# Designing a nanobody against the phage XkdN-like protein

The target is the phage XkdN-like protein: MSEYSALDPVREQEILDGLFETVSNLPEETVFIGRLGLRVTLRGLTSSKVDAIRERCTVRKTTKGQVTEKIDSELFNAALIKEATSMLEVVKKANNGEDQSGKAQSVKLSGWDDSRLTSRLKLSGGEEAIRRLLLAGELDAVGDKVLEISGFGVDIEDVKN

The starting nanobody, numbered sequentially along its chain: QVQLVESGGGLVQAGGSLRLSCAASGRSISLYDMGWFRQAPGKEREFVAAIVAIGGRTYYADSVKGRFTISRDNAKNTVYLQMNSLKPEDTAVYYCAAVRIDKDMSSDGDDFDYWGQGTQVTVSS

Predicted complex (target, then binder):
Amino acid sequence: MSEYSALDPVREQEILDGLFETVSNLPEETVFIGRLGLRVTLRGLTSSKVDAIRERCTVRKTTKGQVTEKIDSELFNAALIKEATSMLEVVKKANNGEDQSGKAQSVKLSGWDDSRLTSRLKLSGGEEAIRRLLLAGELDAVGDKVLEISGFGVDIEDVKN
Amino acid sequence: QVQLVESGGGLVQAGGSLRLSCAASGRSISLYDMGWFRQAPGKEREFVAAIVAIGGRTYYADSVKGRFTISRDNAKNTVYLQMNSLKPEDTAVYYCAAVRIDKDMSSDGDDFDYWGQGTQVTVSS
């Protein structure tokens, strides 16, 4: 191979390291549910994780050439939110613009299945807590956010920039 | 939201092959289960094939099984229908369709919310 080949080993390593750093650092976004005073930090999910959740929430039927995949949409969104949540805080009810300076005015939960949450509401787990706490529109909106930060629905041209 | 544009249709002799493309814009097809439907003049629209968003599970109408292959390329935001061993009975307008992965999907087409304008396939005998 001539010394004019596409890349030297050091530059190739640097380019590949950049790719694998990006793959390892999934996007995060924090949303605030003002009605509940909940600050939820969401981390993007891999396609295999989303598929596993979808599989669990789906019932398939094939009847005489007709195919149907029925999805429990509320369970799907609740499972996405539970899996994607990396931080959950209850904050003093204030405007949405409040920054991290409100740390002394907040309670950090260990997750949606935190016993301080589930015991008081007599809930069995985090998915039930999400479905009980969020209004239908909130459940849909936060679930959509999880899919968005997981790369679903993103225009390919946008990600090429 | 998502817009779908089919291409690749045309006139082909029986026994021949065509590859249809469905280019999506506005949203990534990774969010959608995708399907192909067709409608011959004077007939009801019928299911041809579907591919789910993740895992690649595919479904085919009995009339095309073994001859047609649906595939998706999320990087190109495009769904394909490879049609081999074409018969005059395959003559129809072919439509691409999409439904979000958080909704039901059925081969009767009722759940599909987004449709292309179609591409004509004509198979001569």

Every structure and binding outcome here comes from prediction rather than measurement.

## Serine 28 to tyrosine

Should we expect this replacement to leave binding intact, or change it? The prediction is a change for the worse. In the binder's CDR1, Ser28 rests against the target's Gly153, whereas tyrosine reaches Ile156 instead. A small side chain may suit this loop better. The starting design remains the template.

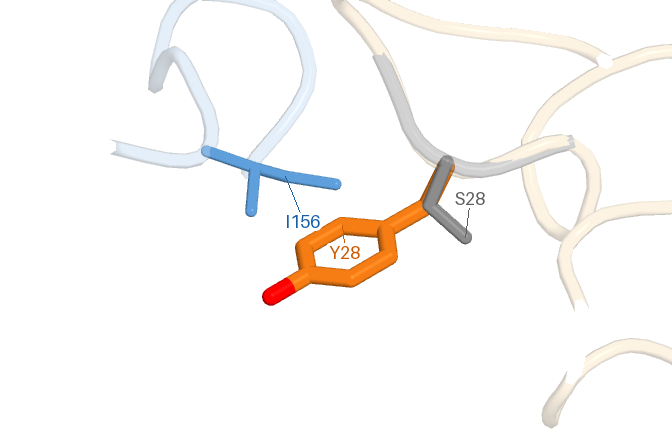
Serine 28 to tyrosine near Ile156, with the old binder overlaid on the new pose, the old side chain gray, the new orange and the target blue. The close-ups each come from a single predicted structure, whose polar contacts are dashed; only those that persist from model to model count as bonds in the text.

## Tyrosine 59 to glutamate

Could this replacement tighten the hold? No, the predicted hold is far looser, with no reliable pose. CDR2's Tyr59 lies against the target's Val67 and hydrogen-bonds to Glu69. Glutamate gives up the ring and probably repels that acid.

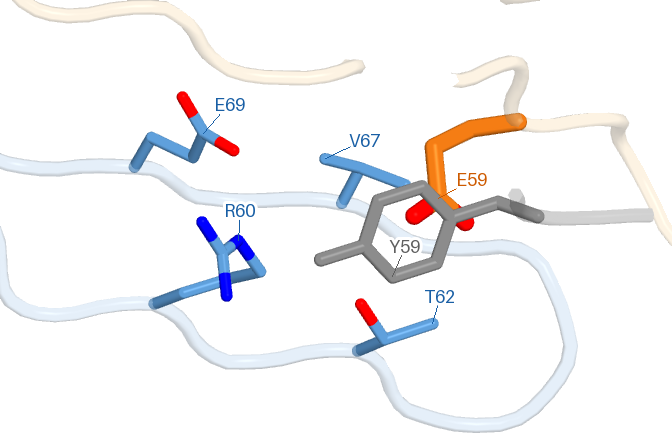
Tyrosine 59 to glutamate, with the target's Arg60, Val67 and Glu69.

## Serine 107 to isoleucine

Does this mutant hold on as well as before? No, it is predicted to hold less well. CDR3's Ser107 bonds to the backbone of the target's Val67 through both main chain and hydroxyl. Isoleucine keeps the first bond and adds contact with Gln66, apparently too little to repay the lost hydroxyl.

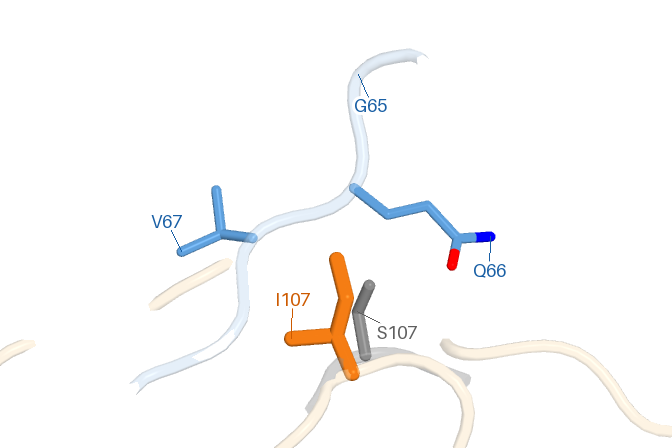
Serine 107 to isoleucine, with the target's Gln66 and Val67.

## Arginine 57 to asparagine

Does this replacement reduce affinity? Yes, predicted affinity falls sharply, and no convincing pose emerges. CDR2's Arg57 forms salt bridges with the target's Glu55 and Glu69. Short, neutral asparagine cannot, which likely leaves those acids without a positive partner.

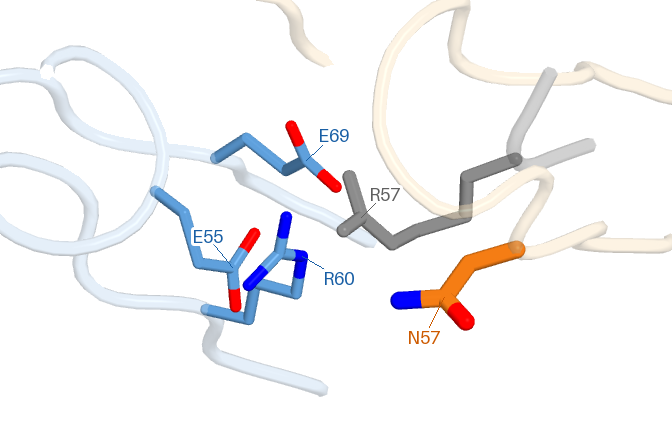
Arginine 57 to asparagine, with the target's Glu55, Arg60 and Glu69.

## Leucine 31 to glutamine, valine 52 to glutamine, methionine 105 to arginine

Do these replacements compromise recognition? Yes, predicted recognition suffers badly, and placement becomes uncertain. In the template, Leu31 nestles against the target's Leu147 and Phe152, Val52 only grazes Arg54 and Glu69, and Met105 pairs backbones with Glu69. Polar glutamine may suit Leu31's hydrophobic site poorly, but the three effects cannot be separated.

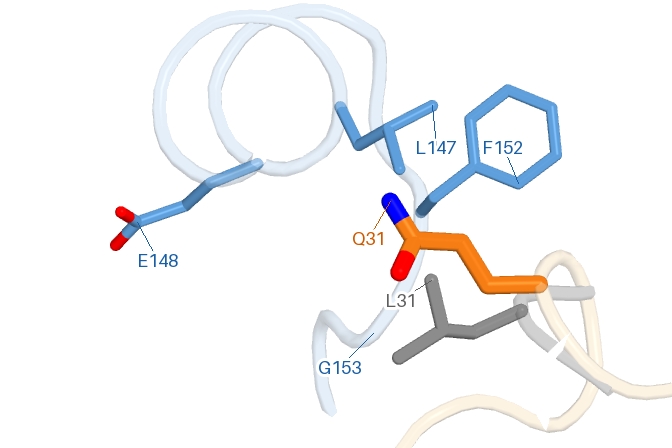
Leucine 31 to glutamine, overlaid on the template's pose, with the target's Leu147, Phe152 and Gly153.

## Aspartate 102 to tyrosine

Say we make this replacement: gain, loss, or no real change? A large predicted loss. CDR3's Asp102 touches the target's Phe76 and sits near the like charge of Asp144. Tyrosine keeps the contact and removes the apparent repulsion, so the contacts do not explain the result.

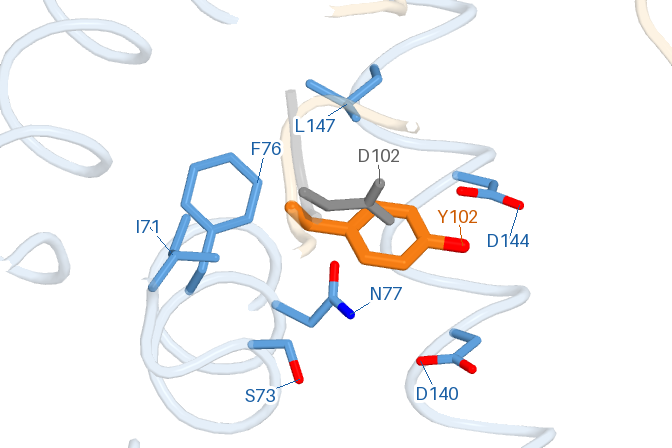
Aspartate 102 to tyrosine, with the target's Ser73, Phe76 and Asp144.

## Arginine 57 to serine, methionine 105 to tyrosine, serine 106 to asparagine

Should we expect these replacements to preserve binding or change it? Predicted binding becomes much worse, with no dependable pose. The template's Met105 and Ser106 run along the target's Glu69 and Thr68. Losing the binder's Arg57 salt bridges could be enough, as the asparagine mutant suggests, though all three changes may contribute.

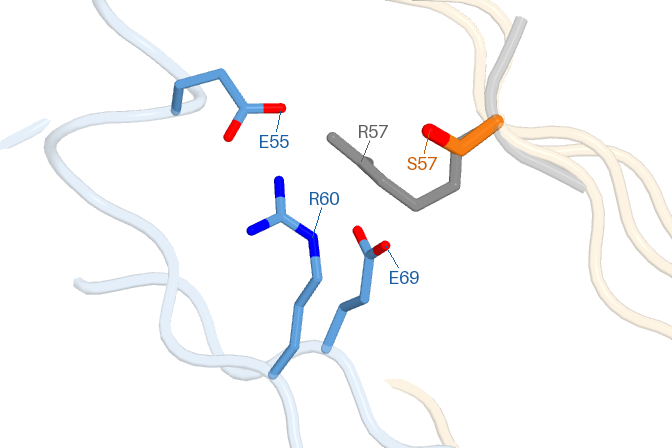
Arginine 57 to serine, overlaid on the template's pose, with the target's Glu55, Arg60 and Glu69.

## Isoleucine 54 to threonine

Could this replacement give a tighter hold? Yes, the modelled hold is tighter. CDR2's Ile54 presses against the target's Asp51 and Phe152. Threonine gives up the Phe152 contact here but hydrogen-bonds to Asp51, and a hydroxyl is plausibly a better neighbour for that acid. This mutant becomes the template.

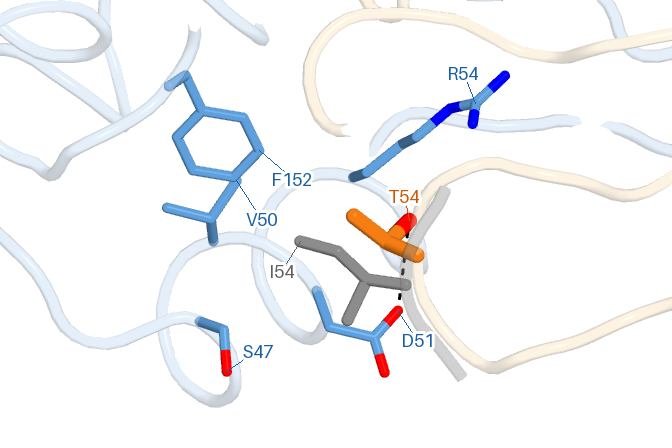
Isoleucine 54 to threonine, with the target's Asp51 and Phe152.

## Serine 28 to arginine, aspartate 33 to tryptophan, tyrosine 59 to threonine

Does this mutant hold on as well as the template? No, it is predicted to hold far less well and finds no reliable pose. It enlarges the residue beside the target's Gly153, removes the binder's Asp33 salt bridge to the target's Arg54, and loses the ring over Val67 and Glu69. Any of these could matter.

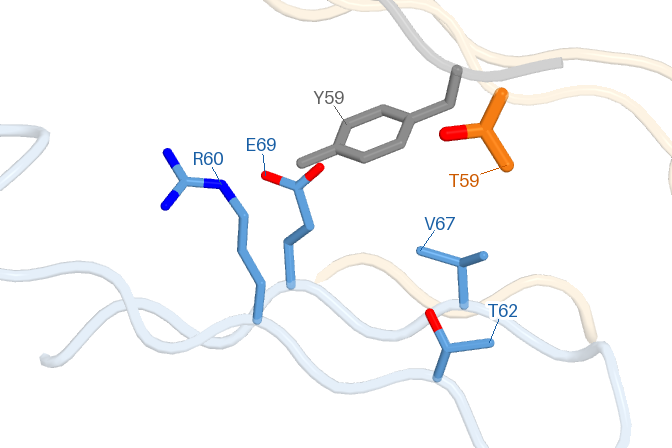
Tyrosine 59 to threonine, with the target's Arg60, Val67 and Glu69.

## Valine 52 to arginine, glycine 55 to proline, arginine 57 to aspartate

Do these CDR2 replacements reduce affinity? No, predicted affinity increases. Where valine made little contact, Arg52 takes over the salt bridges to the target's Glu55 and Glu69, which may be why Asp57 is tolerated near Glu55. Pro55 trades glycine's backbone bond to the target's Asp51 for packing, and CDR1 gains hydrogen bonds to Gly153. The gain belongs to the combination, which becomes the template.

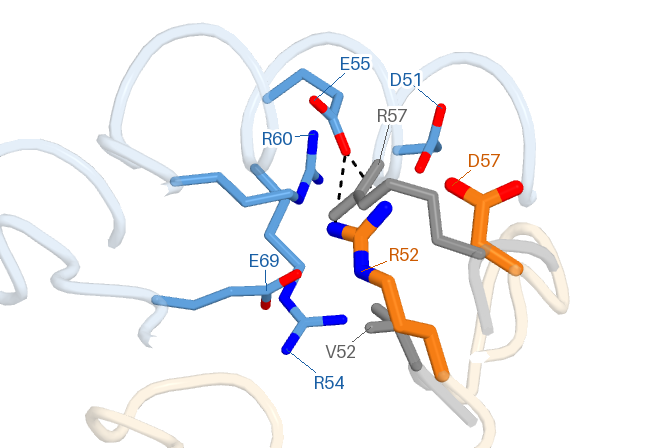
Valine 52 to arginine and arginine 57 to aspartate, with the target's Glu55, Arg60 and Glu69.

## Arginine 52 to lysine, arginine 100 to lysine, serine 107 to isoleucine

Do these replacements compromise recognition? Yes, severely in the prediction, which settles on no clear pose. The binder's Arg52 bridges the target's Glu55 and Glu69, and its Arg100 pairs with Asp144. Lysine keeps the charge but offers fewer hydrogen bonds. Still, it cannot be singled out, since isoleucine at 107 has already proved unfavorable alone.

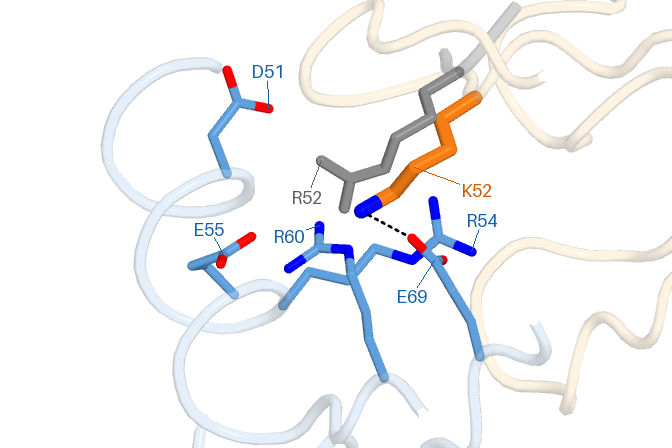
Arginine 52 to lysine, with the target's Asp51, Glu55 and Glu69.

## Glycine 26 to histidine, serine 30 to methionine, aspartate 102 to isoleucine

Say we combine these: gain, loss, or little change? A large predicted loss. Gly26 merely brushes the target's Asp155, and neither His26 nor Met30 makes lasting contact. The binder's hydrogen bonds to the target's Gly153 disappear, including Ser30's. Ile102 still touches the target's Phe76 but lacks Asp102's backbone bond to Ser73. Either loop could be responsible.

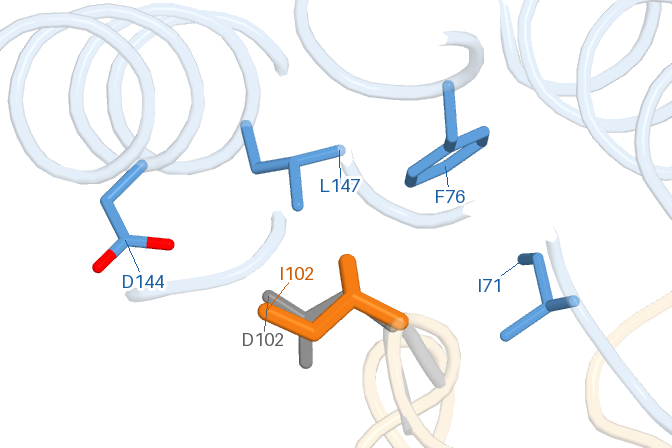
Aspartate 102 to isoleucine, with the target's Phe76, Asp144 and Leu147.

## Arginine 52 to serine, threonine 54 to leucine, serine 107 to alanine

Should we expect binding to stay intact with these replacements? No, the prediction is far worse, with no trustworthy pose. The mutant drops the arginine bridging the target's Glu55 and Glu69, the hydroxyl beside Asp51, and the hydroxyl bonded to Val67's backbone. Each is a plausible cost.

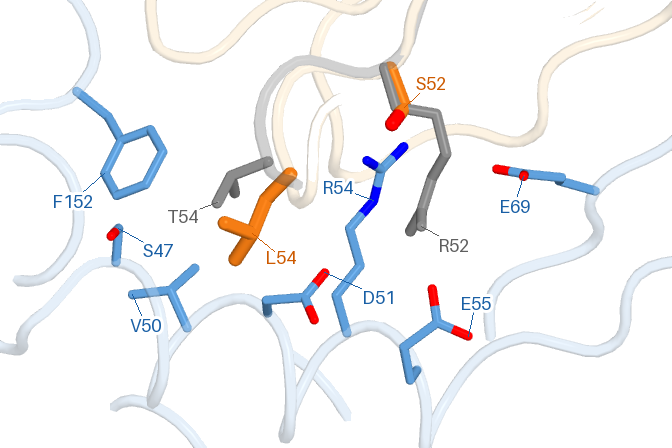
Threonine 54 to leucine and arginine 52 to serine, overlaid on the template's pose, with the target's Asp51, Glu55 and Glu69.

## Arginine 52 to valine

Could this reversal tighten the hold? No, the computed hold is much looser. Valine scarcely reaches the target's Glu69, both salt bridges vanish, and CDR1 loses bonds to Gly153. With aspartate at binder position 57, no arginine remains to serve the two glutamates, so this template appears to depend on Arg52.

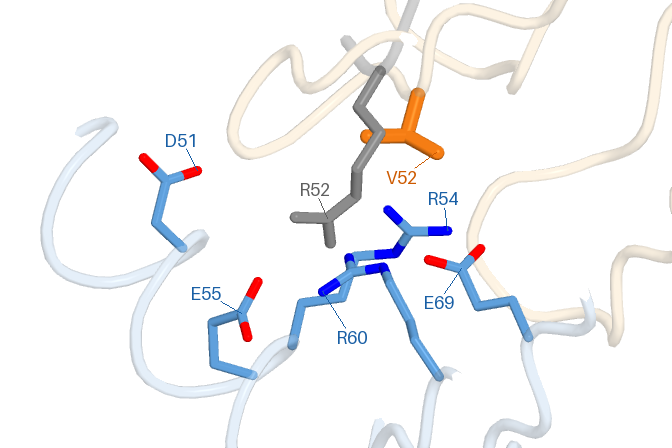
Arginine 52 to valine, with the target's Glu55, Arg60 and Glu69.

## Aspartate 57 to arginine

Does this mutant hold on as well as before? Yes, about as well in the prediction. Arginine turns a like-charge encounter with the target's Glu55 into a salt bridge, but lies against positive Arg60. With the binder's Arg52 already serving the acids, a second arginine seems to add little. The template keeps Asp57.

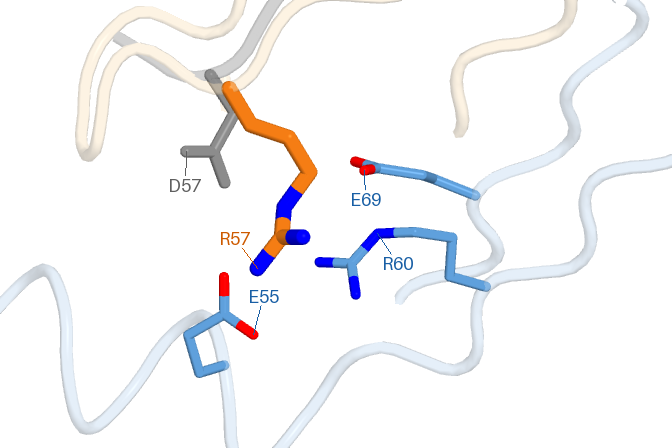
Aspartate 57 to arginine, with the target's Glu55, Arg60 and Glu69.

## Aspartate 33 to asparagine

Does this replacement reduce affinity? Yes, predicted affinity drops steeply. CDR1's Asp33 forms a salt bridge with the target's Arg54, despite nearby Glu69. Asparagine hardly touches either, and CDR1 also loses bonds to Gly153. Since the two side chains are similar in shape, the charge is probably what counts.

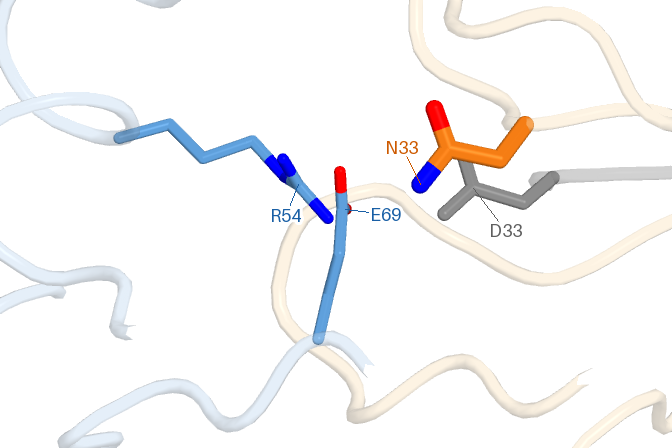
Aspartate 33 to asparagine, with the target's Arg54 and Glu69.

## Serine 28 to arginine, arginine 52 to phenylalanine, arginine 100 to lysine

Do these replacements compromise recognition? Yes, predicted recognition is much poorer. Phe52 lies against the target's Arg60 and Glu69 but cannot form salt bridges. Arg28 loses serine's backbone bond to the target's Gly153, while Lys100 keeps the pairing with Asp144. The first two changes look more suspect, though neither is isolated.

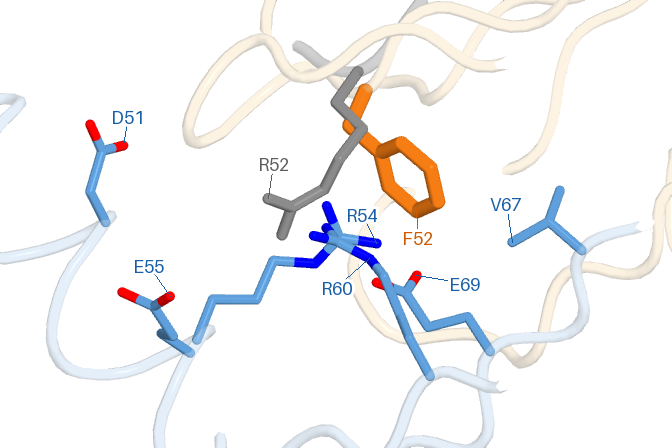
Arginine 52 to phenylalanine, with the target's Glu55, Arg60 and Glu69.

## Proline 55 to glycine, aspartate 57 to arginine, isoleucine 101 to leucine

Say we make these together: gain, loss, or no real change? A predicted gain. CDR3's Leu101 keeps isoleucine's backbone bond to the target's Arg54 and its contact with Phe152, and also reaches Phe76 and Leu147. Gly55 has little contact with the target's Asp51, where proline packed, and Arg57 rests on Arg60. Restoring Arg57 alone changes little, so fuller hydrophobic packing is a plausible cause, but Gly55 may contribute. This mutant becomes the template.

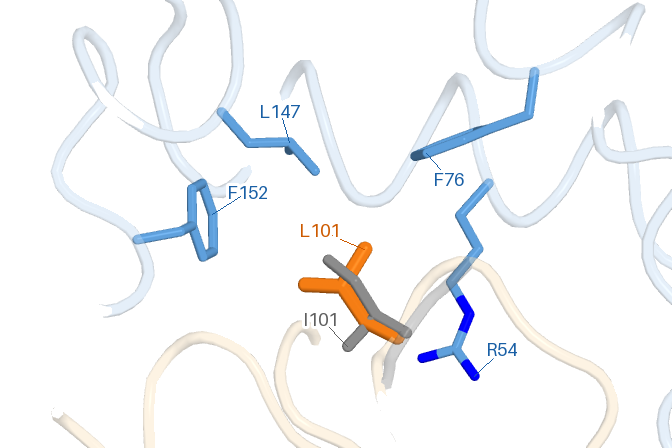
Isoleucine 101 to leucine, with the target's Arg54, Phe76, Leu147 and Phe152.

## What this target wants from a binder

The best design carries valine 52 to arginine, isoleucine 54 to threonine and isoleucine 101 to leucine, and is predicted to bind far better than the start: QVQLVESGGGLVQAGGSLRLSCAASGRSISLYDMGWFRQAPGKEREFVAAIRATGGRTYYADSVKGRFTISRDNAKNTVYLQMNSLKPEDTAVYYCAAVRLDKDMSSDGDDFDYWGQGTQVTVSS

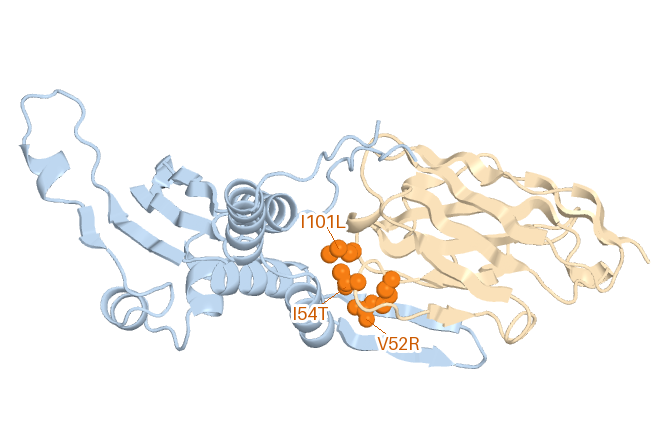
The final complex, with the target pale blue, the binder pale orange and side chains that differ from the start as orange spheres.

The predictions favor an arginine facing the target's acidic patch. Position 57 supplies it initially, while in the final binder Arg52 bridges Asp51, Glu55 and Glu69. Alongside it, they favor a negative charge at binder position 33 for the target's Arg54, a hydroxyl at 54 for Asp51, and tyrosine at 59 over Val67 and Glu69.

In the favored model, the binder's Leu101 covers the target's hydrophobic Phe76, Leu147 and Phe152, with its Leu31 also on Phe152. CDR3's Met105 and Ser107 pair backbones with the target strand at Glu69 and Val67, where serine's hydroxyl adds a bond. The binder's Arg100 and Asp104 form salt bridges with the target's Asp144 and Lys70, and small serines at 28 and 30 fit beside Gly153.

The predictions argue against leaving the acidic patch without an arginine, neutralizing Asp33, placing an acid at 59, or adding bulk at 28 or 107. They also favor keeping Asp102, even though its charge looks mismatched with the target's Asp144.